The target was the tRNA-specific adenosine deaminase from Corynebacterium.

Target sequence: MREAIAIARTTPPGDVPVGAIVYGPGGEVVGVGTNRRLANCDPTAHAEVEAIRQAAKNLGTWRLDGCELVVTLEPCTMCAGAILGARVSSLVFGAFEPKTGAVGSVLDALRDPRHLHTVEVRGGVLEAATSQLMSTFFNGLRD

Starting binder: MKKLKRKLFPIVFKQKMAVFRKIARFYYRVSLKIKSKRLKKRFSRRMNRILYRVHRKFQRVLRKLKV

Predicted structure:
């Protein structure tokens, strides 16, 4: 998680500071991402999607089975779908997102038993530190 | 009625997250002791079903409190 927090701090100005890392089956970093919606003019450029795309390119495959995604903020519905579509084996997330979170807060798009693919999920990891990233960003918008 | 719903929504949401965190701690502690990848995967499926049921039960109440 601390590595994903460091990645979140590199988020372009104006974008919400979310950091994501995909670890390969051997524990090596195979993808990283930050939110880049504003920077890239891309409404789908969430940290999770960027990290998943980079990991797939680096591994030369669309399947990320055996991989773990670590992200500082609870995935939204779009990113939960990307996690399932990429066959990610494990998800670790930090802060819960009460407004848009799709892994237990607003809805649970990932744990629905109707999915063929099962993801191991651990949420709330370093929740104080990952929540502070969000608070610092939104407080800074006032200044 | 809307004023009461605005007060209750965050209380029930906090209760939900407290239950989720408690189950997540249990899940993590047990999963560290499982050496077999096959058994760990089966345990993850069972824990996901439990958390999904908890989510659905709380969301029935939260949906009624949403303003």
């Amino acid at each position: 998680m601390r590595e994903a927090i460091a990645i979140a701090r590199t988020t372009p100005p104006g974008d919400v500071p979310v950091g994501a890392i995909v670890y390969g089956p051997g524990g090596e970093v195979v993808g990283v991402g930050t939110n880049r919606r504003l920077a890239n003019c891309d409404p789908t450029a969430h940290a999770e999607v960027e990290a998943i795309r980079q990991a797939a390119k680096n591994l030369g495959t669309w399947r990320l089975d055996g991989c773990e995604l670590v992200v500082t903020l609870e995935p939204c519905t779009m990113c939960a779908g990307a996690i399932l579509g990429a066959r990610v084996s494990s998800l670790v997330f930090g802060a819960f997102e009460p407004k848009t979170g799709a892994v237990g807060s607003v809805l649970d798009a990932l744990r629905d038993p109707r999915h063929l693919h099962t993801v191991e999920v651990r949420g709330g990891v370093l929740e104080a530190a990952t929540s502070q990233l969000m608070s610092t960003f939104f407080n800074g918008l006032r200044d | 009625m809307k004023k009461l719903k605005r007060k209750l929504f965050p209380i029930v949401f906090k209760q939900k997250m407290a239950v989720f965190r408690k189950i997540a701690r249990f899940y993590y502690r047990v999963s560290l002791k499982i050496k077999s990848k096959r058994l760990k995967k089966r345990f993850s499926r069972r824990m996901n079903r439990i958390l999904y049921r908890v989510h659905r039960k709380f969301q029935r109440v939260l949906r009624k409190l949403k303003v």

Every structure and binding effect described here was computed, not measured.

Round 1 made the edit F20Y in the binder's first helix, where F20 rested against target G104. Computed binding was essentially unchanged, and the starting design remained the baseline. Y20 kept G104, reached target F96 and R111, and hydrogen-bonded to R111, but these added contacts brought no clear advantage.

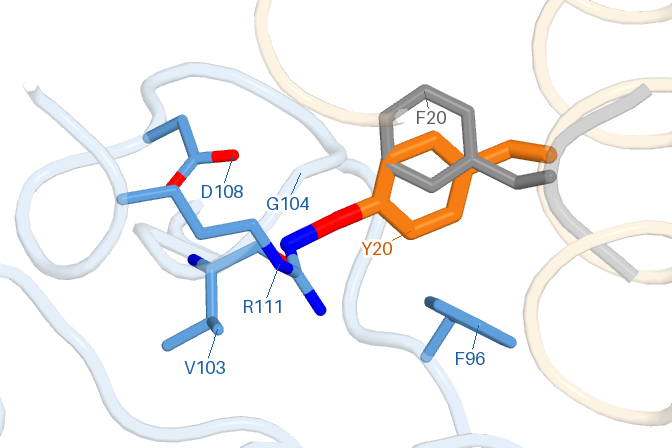
F20Y, with the old side chain in gray, the new one in orange, and target residues including F96, G104 and R111 in blue. In every panel, a dashed line is a polar contact in that particular model; the text counts only contacts that most of the models share.

Round 2 replaced the same phenylalanine, next to target G104, with threonine (F20T). The predicted gain was large, and this became the baseline. T20 lay against target F96. Binder A24 now met F96 too, binder Y27 reached target R122, and binder N48 traded a hydrogen bond to the target's V119 backbone for one to R111. The smaller side chain probably let the helix settle in a way that neither aromatic ring allowed.

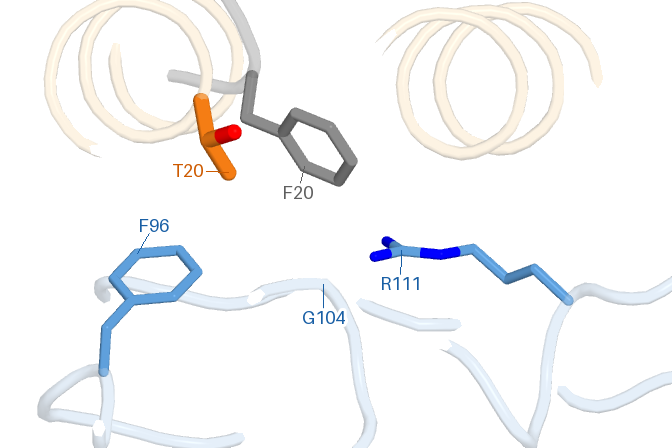
F20T beside target F96, G104 and R111.

Round 3 tested Y28E, further along the first helix, where the tyrosine touched target V125. It scored about level with the baseline and was not kept. E28 formed a salt bridge with target R122 in place of the V125 contact, perhaps an even exchange.

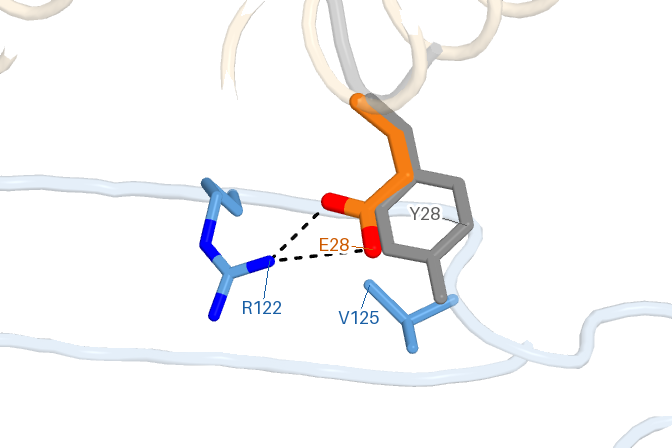
Y28E with target R122 and V125.

In round 4, R21L replaced a first-helix arginine that lay against target F96 and formed a salt bridge with target E127. Computed binding went down sharply, and the edit was dropped. The variant could not be placed reliably on the target. Leucine is shorter and uncharged, so losing the pairing with E127 was a likely cause.

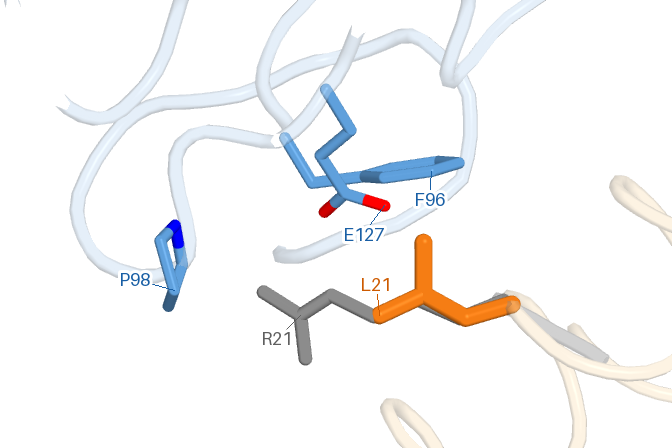
R21L overlaid on the baseline pose, with target F96, P98 and E127.

Round 5 moved to the second helix with L51E, at a leucine in contact with target R111. There was no clear predicted change, so the baseline stood. E51 kept that contact and added a salt bridge, while binder N48 lost its hydrogen bond to R111. The two binder residues may have competed for the same arginine.

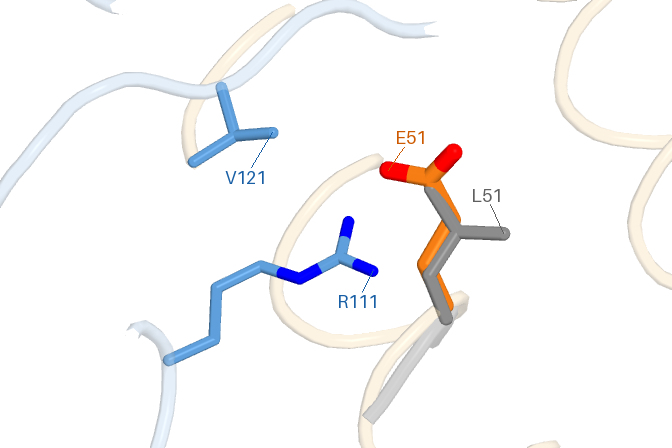
L51E near target R111 and V121.

Round 6 tried Y27M in the first helix. Y27 hydrogen-bonded to the backbone of target V121 and leaned on target R122. Computed binding held steady, and the tyrosine stayed. M27 only grazed those two residues, which suggested that the tyrosine's interactions with this strand contributed little on balance.

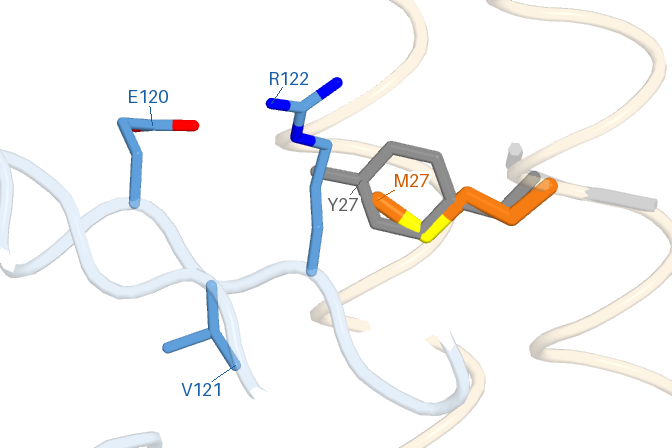
Y27M alongside target E120, V121 and R122.

Round 7 introduced S31Y at a first-helix serine that only just reached target R122. The edit was computed to be favorable, making F20T/S31Y the baseline. Y31 lay against R122 and hydrogen-bonded to target E120. The longer side chain probably spanned a gap, offering its ring to the arginine and its hydroxyl to the carboxylate.

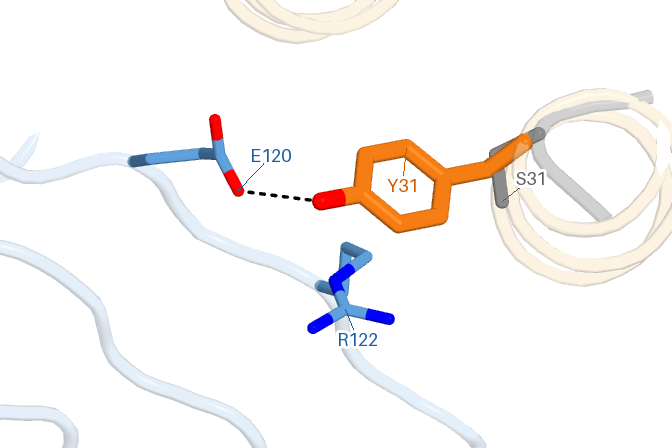
S31Y with target E120 and R122.

Round 8 made K16L in the first helix, where the lysine donated a hydrogen bond to the backbone of target S105. The variant scored far below the baseline and was set aside. No dependable bound arrangement emerged. A leucine side chain cannot donate a hydrogen bond, which may have cost the binder its hold on this loop.

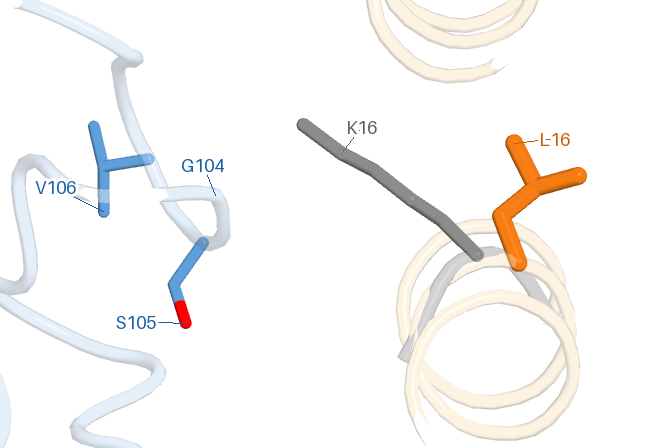
K16L overlaid on the baseline pose, with target G104, S105 and V106.

In round 9 the edit was Y52R. This second-helix tyrosine sat among target D108, R111, D112 and P113 and hydrogen-bonded to D112. The result was a predicted loss, so Y52 was retained. R52 touched only R111 and P113, and binder Y27 no longer packed against target V121. Despite the two nearby aspartates, arginine formed no salt bridge; the site appeared to suit a flat ring with a hydroxyl better than a flexible positive charge.

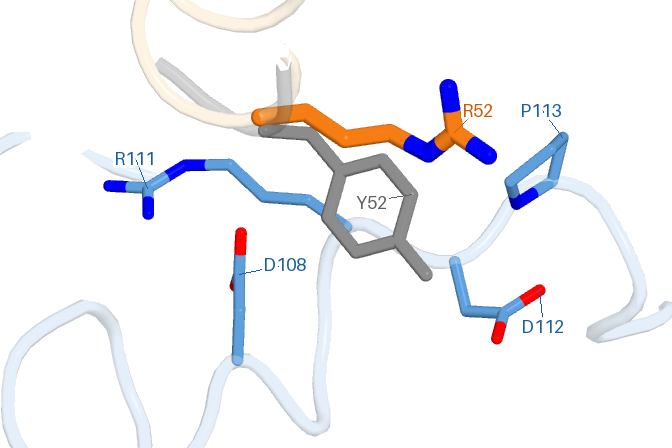
Y52R among target D108, R111, D112 and P113.

Round 10 repeated Y28E, now with Y31 in the binder. As before, Y28 touched target V125. Computed binding went up, and the baseline became F20T/Y28E/S31Y. E28 formed the salt bridge with target R122 and this time also kept V125. Only S31Y distinguished this background from that of round 3, so Y31 may have held R122 where the glutamate could reach both partners.

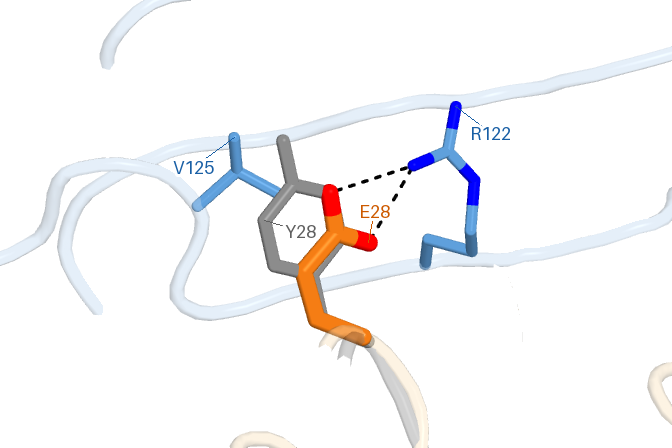
Y28E shown with target R122 and V125.

Round 11 tested M17E, at a first-helix methionine nestled against target F96 and S105. It was computed to be strongly unfavorable and was not carried forward. The binder adopted a different pose, with E17 against target P98. Burying a carboxylate beside the F96 ring would be costly, which could explain the move.

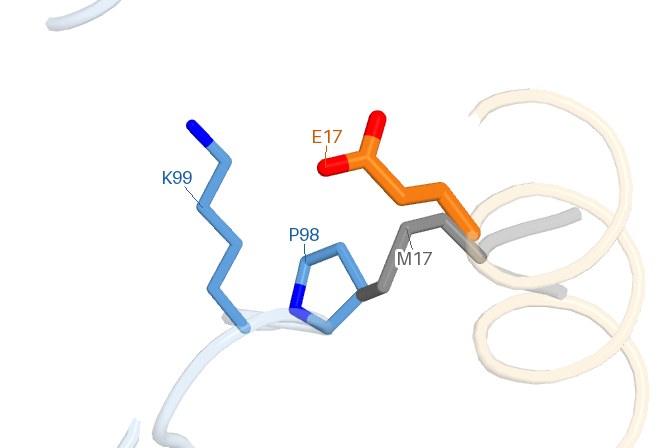
M17E with the two binders superimposed, near target P98 and K99.

Round 12 returned to the lysine that hydrogen-bonded to the target's S105 backbone, with K16H. The predicted loss was large, and K16 stayed. Yet H16 hydrogen-bonded to the backbones of both target G104 and S105, so the contacts did not explain the result. Taken with K16L, it suggested that lysine's positive charge or reach mattered, since histidine is shorter and mostly neutral.

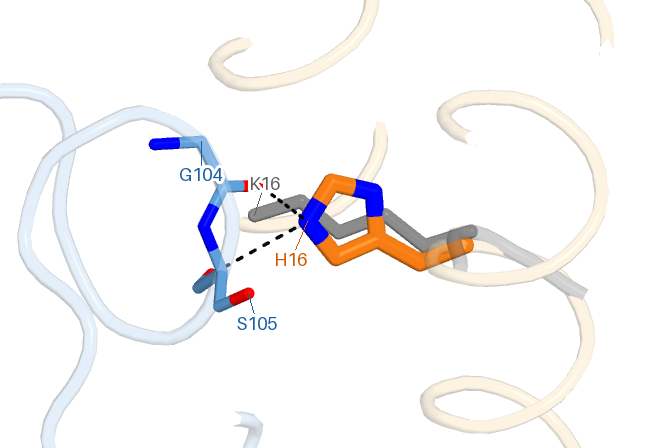
K16H next to target G104 and S105.

Round 13 made H55Y in the second helix. H55 touched target L107 and D108 and hydrogen-bonded to the D108 backbone. The variant scored about the same as the baseline and was not adopted. Y55 preserved those interactions and also reached target G104, apparently doing much the same job as the smaller ring.

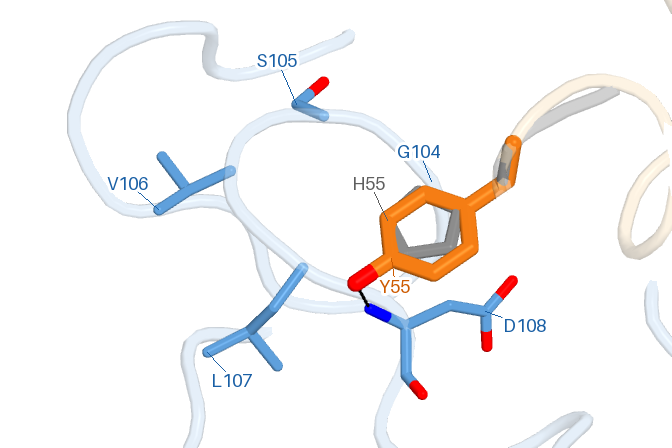
H55Y along the target loop from G104 to D108.

Round 14 tried H55F at the same histidine, beside target L107 and D108. Computed binding again hardly moved, leaving the baseline in place. F55 lacked the backbone hydrogen bond but contacted target G104, V106, L107 and D108. Either the broader packing made up for that bond or the bond had been worth little.

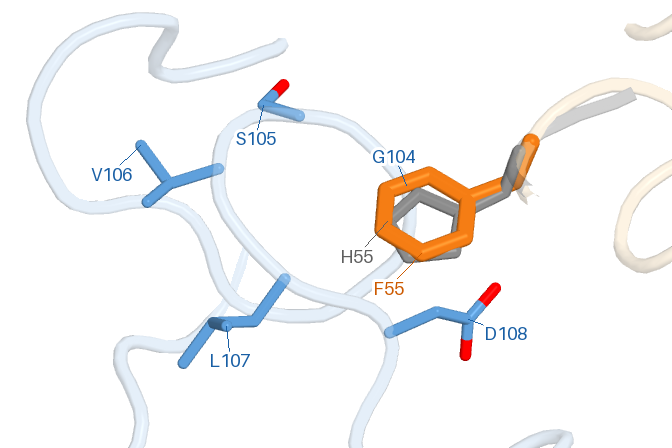
H55F with target G104, S105, V106, L107 and D108.

In round 15, A24D changed a first-helix alanine that sat against target F96. Computed binding fell steeply, and the edit was discarded. The variant's position on the target was uncertain. A larger, charged side chain probably fitted poorly where a methyl group had met the aromatic ring, though size and charge could not be separated as causes.

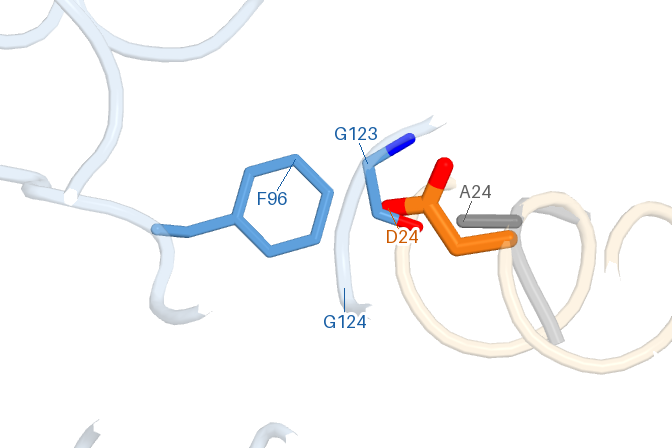
A24D overlaid on the baseline pose, with target F96, G123 and G124.

Round 16 tested Q59F, at a second-helix glutamine that lightly brushed target V106. The edit was computed to be roughly neutral and was not kept. F59 covered target S105, V106 and L107. Binder K16 gained a hydrogen bond to the target's G104 backbone, and binder H55 gained contact with G104 and a hydrogen bond to target D108. However, binder A24, Y52 and H55 lost their packing against target F96, D108 and L107, respectively, so the changes may have cancelled.

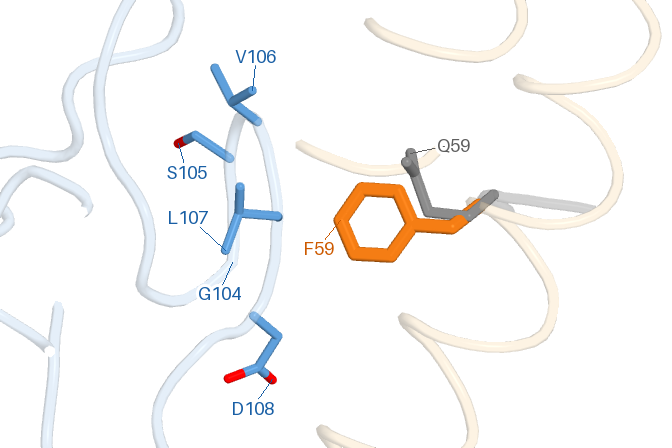
Q59F beside target residues G104 through D108.

Round 17 put methionine in place of the arginine that touched target F96 and paired with target E127 (R21M). It scored far below the baseline, which kept R21. As with leucine, no trustworthy pose was obtained. Methionine resembles the flexible stem of arginine, so the two results together pointed to the charged tip as the important part.

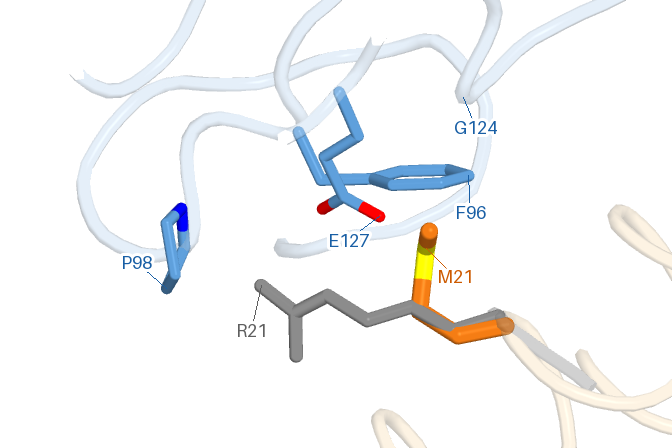
R21M overlaid on the baseline pose, with target F96, P98, G124 and E127.

Round 18 made F13D in the first helix, where the ring rested on target P98 and S105. A large predicted loss followed, and F13 was retained. The binder sat differently, and D13 had no consistent contact with the target. A short, charged aspartate probably could not replace the nonpolar contact between ring and proline.

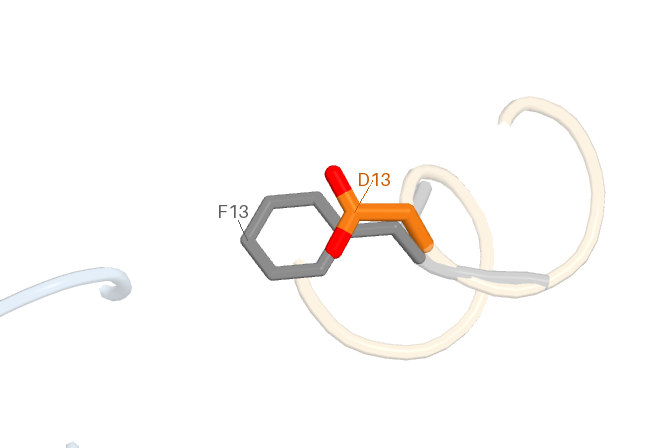
F13D with the two binders superimposed and no target residue drawn.

Round 19 tried L51I, at the second-helix leucine next to target R111. Computed binding stayed about the same, as did the choice of baseline. I51 still touched R111, and binder K16 gained a hydrogen bond to the target's G104 backbone. With leucine, isoleucine and glutamate all faring alike, this position seemed tolerant.

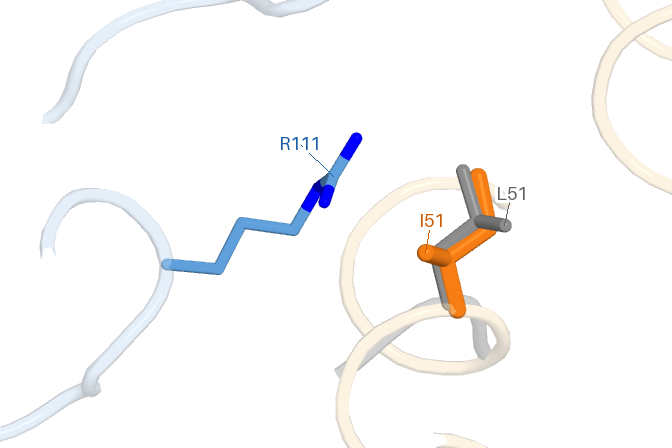
L51I beside target R111.

The best design overall was F20T/Y28E/S31Y, the baseline set in round 10. Its computed binding was far above that of the start, and its interface was predicted with confidence.

Final binder: MKKLKRKLFPIVFKQKMAVTRKIARFYERVYLKIKSKRLKKRFSRRMNRILYRVHRKFQRVLRKLKV

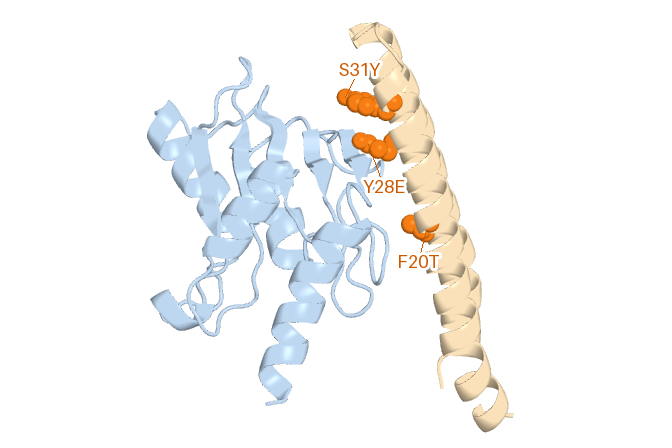
The final complex, with the target in pale blue, the binder in pale orange, and the side chains changed by F20T/Y28E/S31Y as orange spheres.

The predictions favored a binder whose first helix met the target's F96 and P98 with nonpolar side chains: an aromatic ring at 13, methionine at 17 and alanine at 24. An acidic residue at any of these was strongly disfavored. At binder position 20, compact threonine did far better than phenylalanine or tyrosine. Long, positive side chains were favored at 16, for the target's S105 backbone, and at 21, for target E127; every replacement tried there brought a large predicted loss. Target R122 was best met by a binder tyrosine at 31 together with a glutamate at 28, which helped only once that tyrosine was present.

On the second helix, the predictions favored tyrosine over arginine at 52, against target D108, R111, D112 and P113. Binder positions 27, 51, 55 and 59 tolerated the alternatives tried, and extra contacts at the last three gave no clear predicted gain. The changes to avoid were acids facing the nonpolar patch, a bulky ring at 20, and removal of the binder's K16 or R21.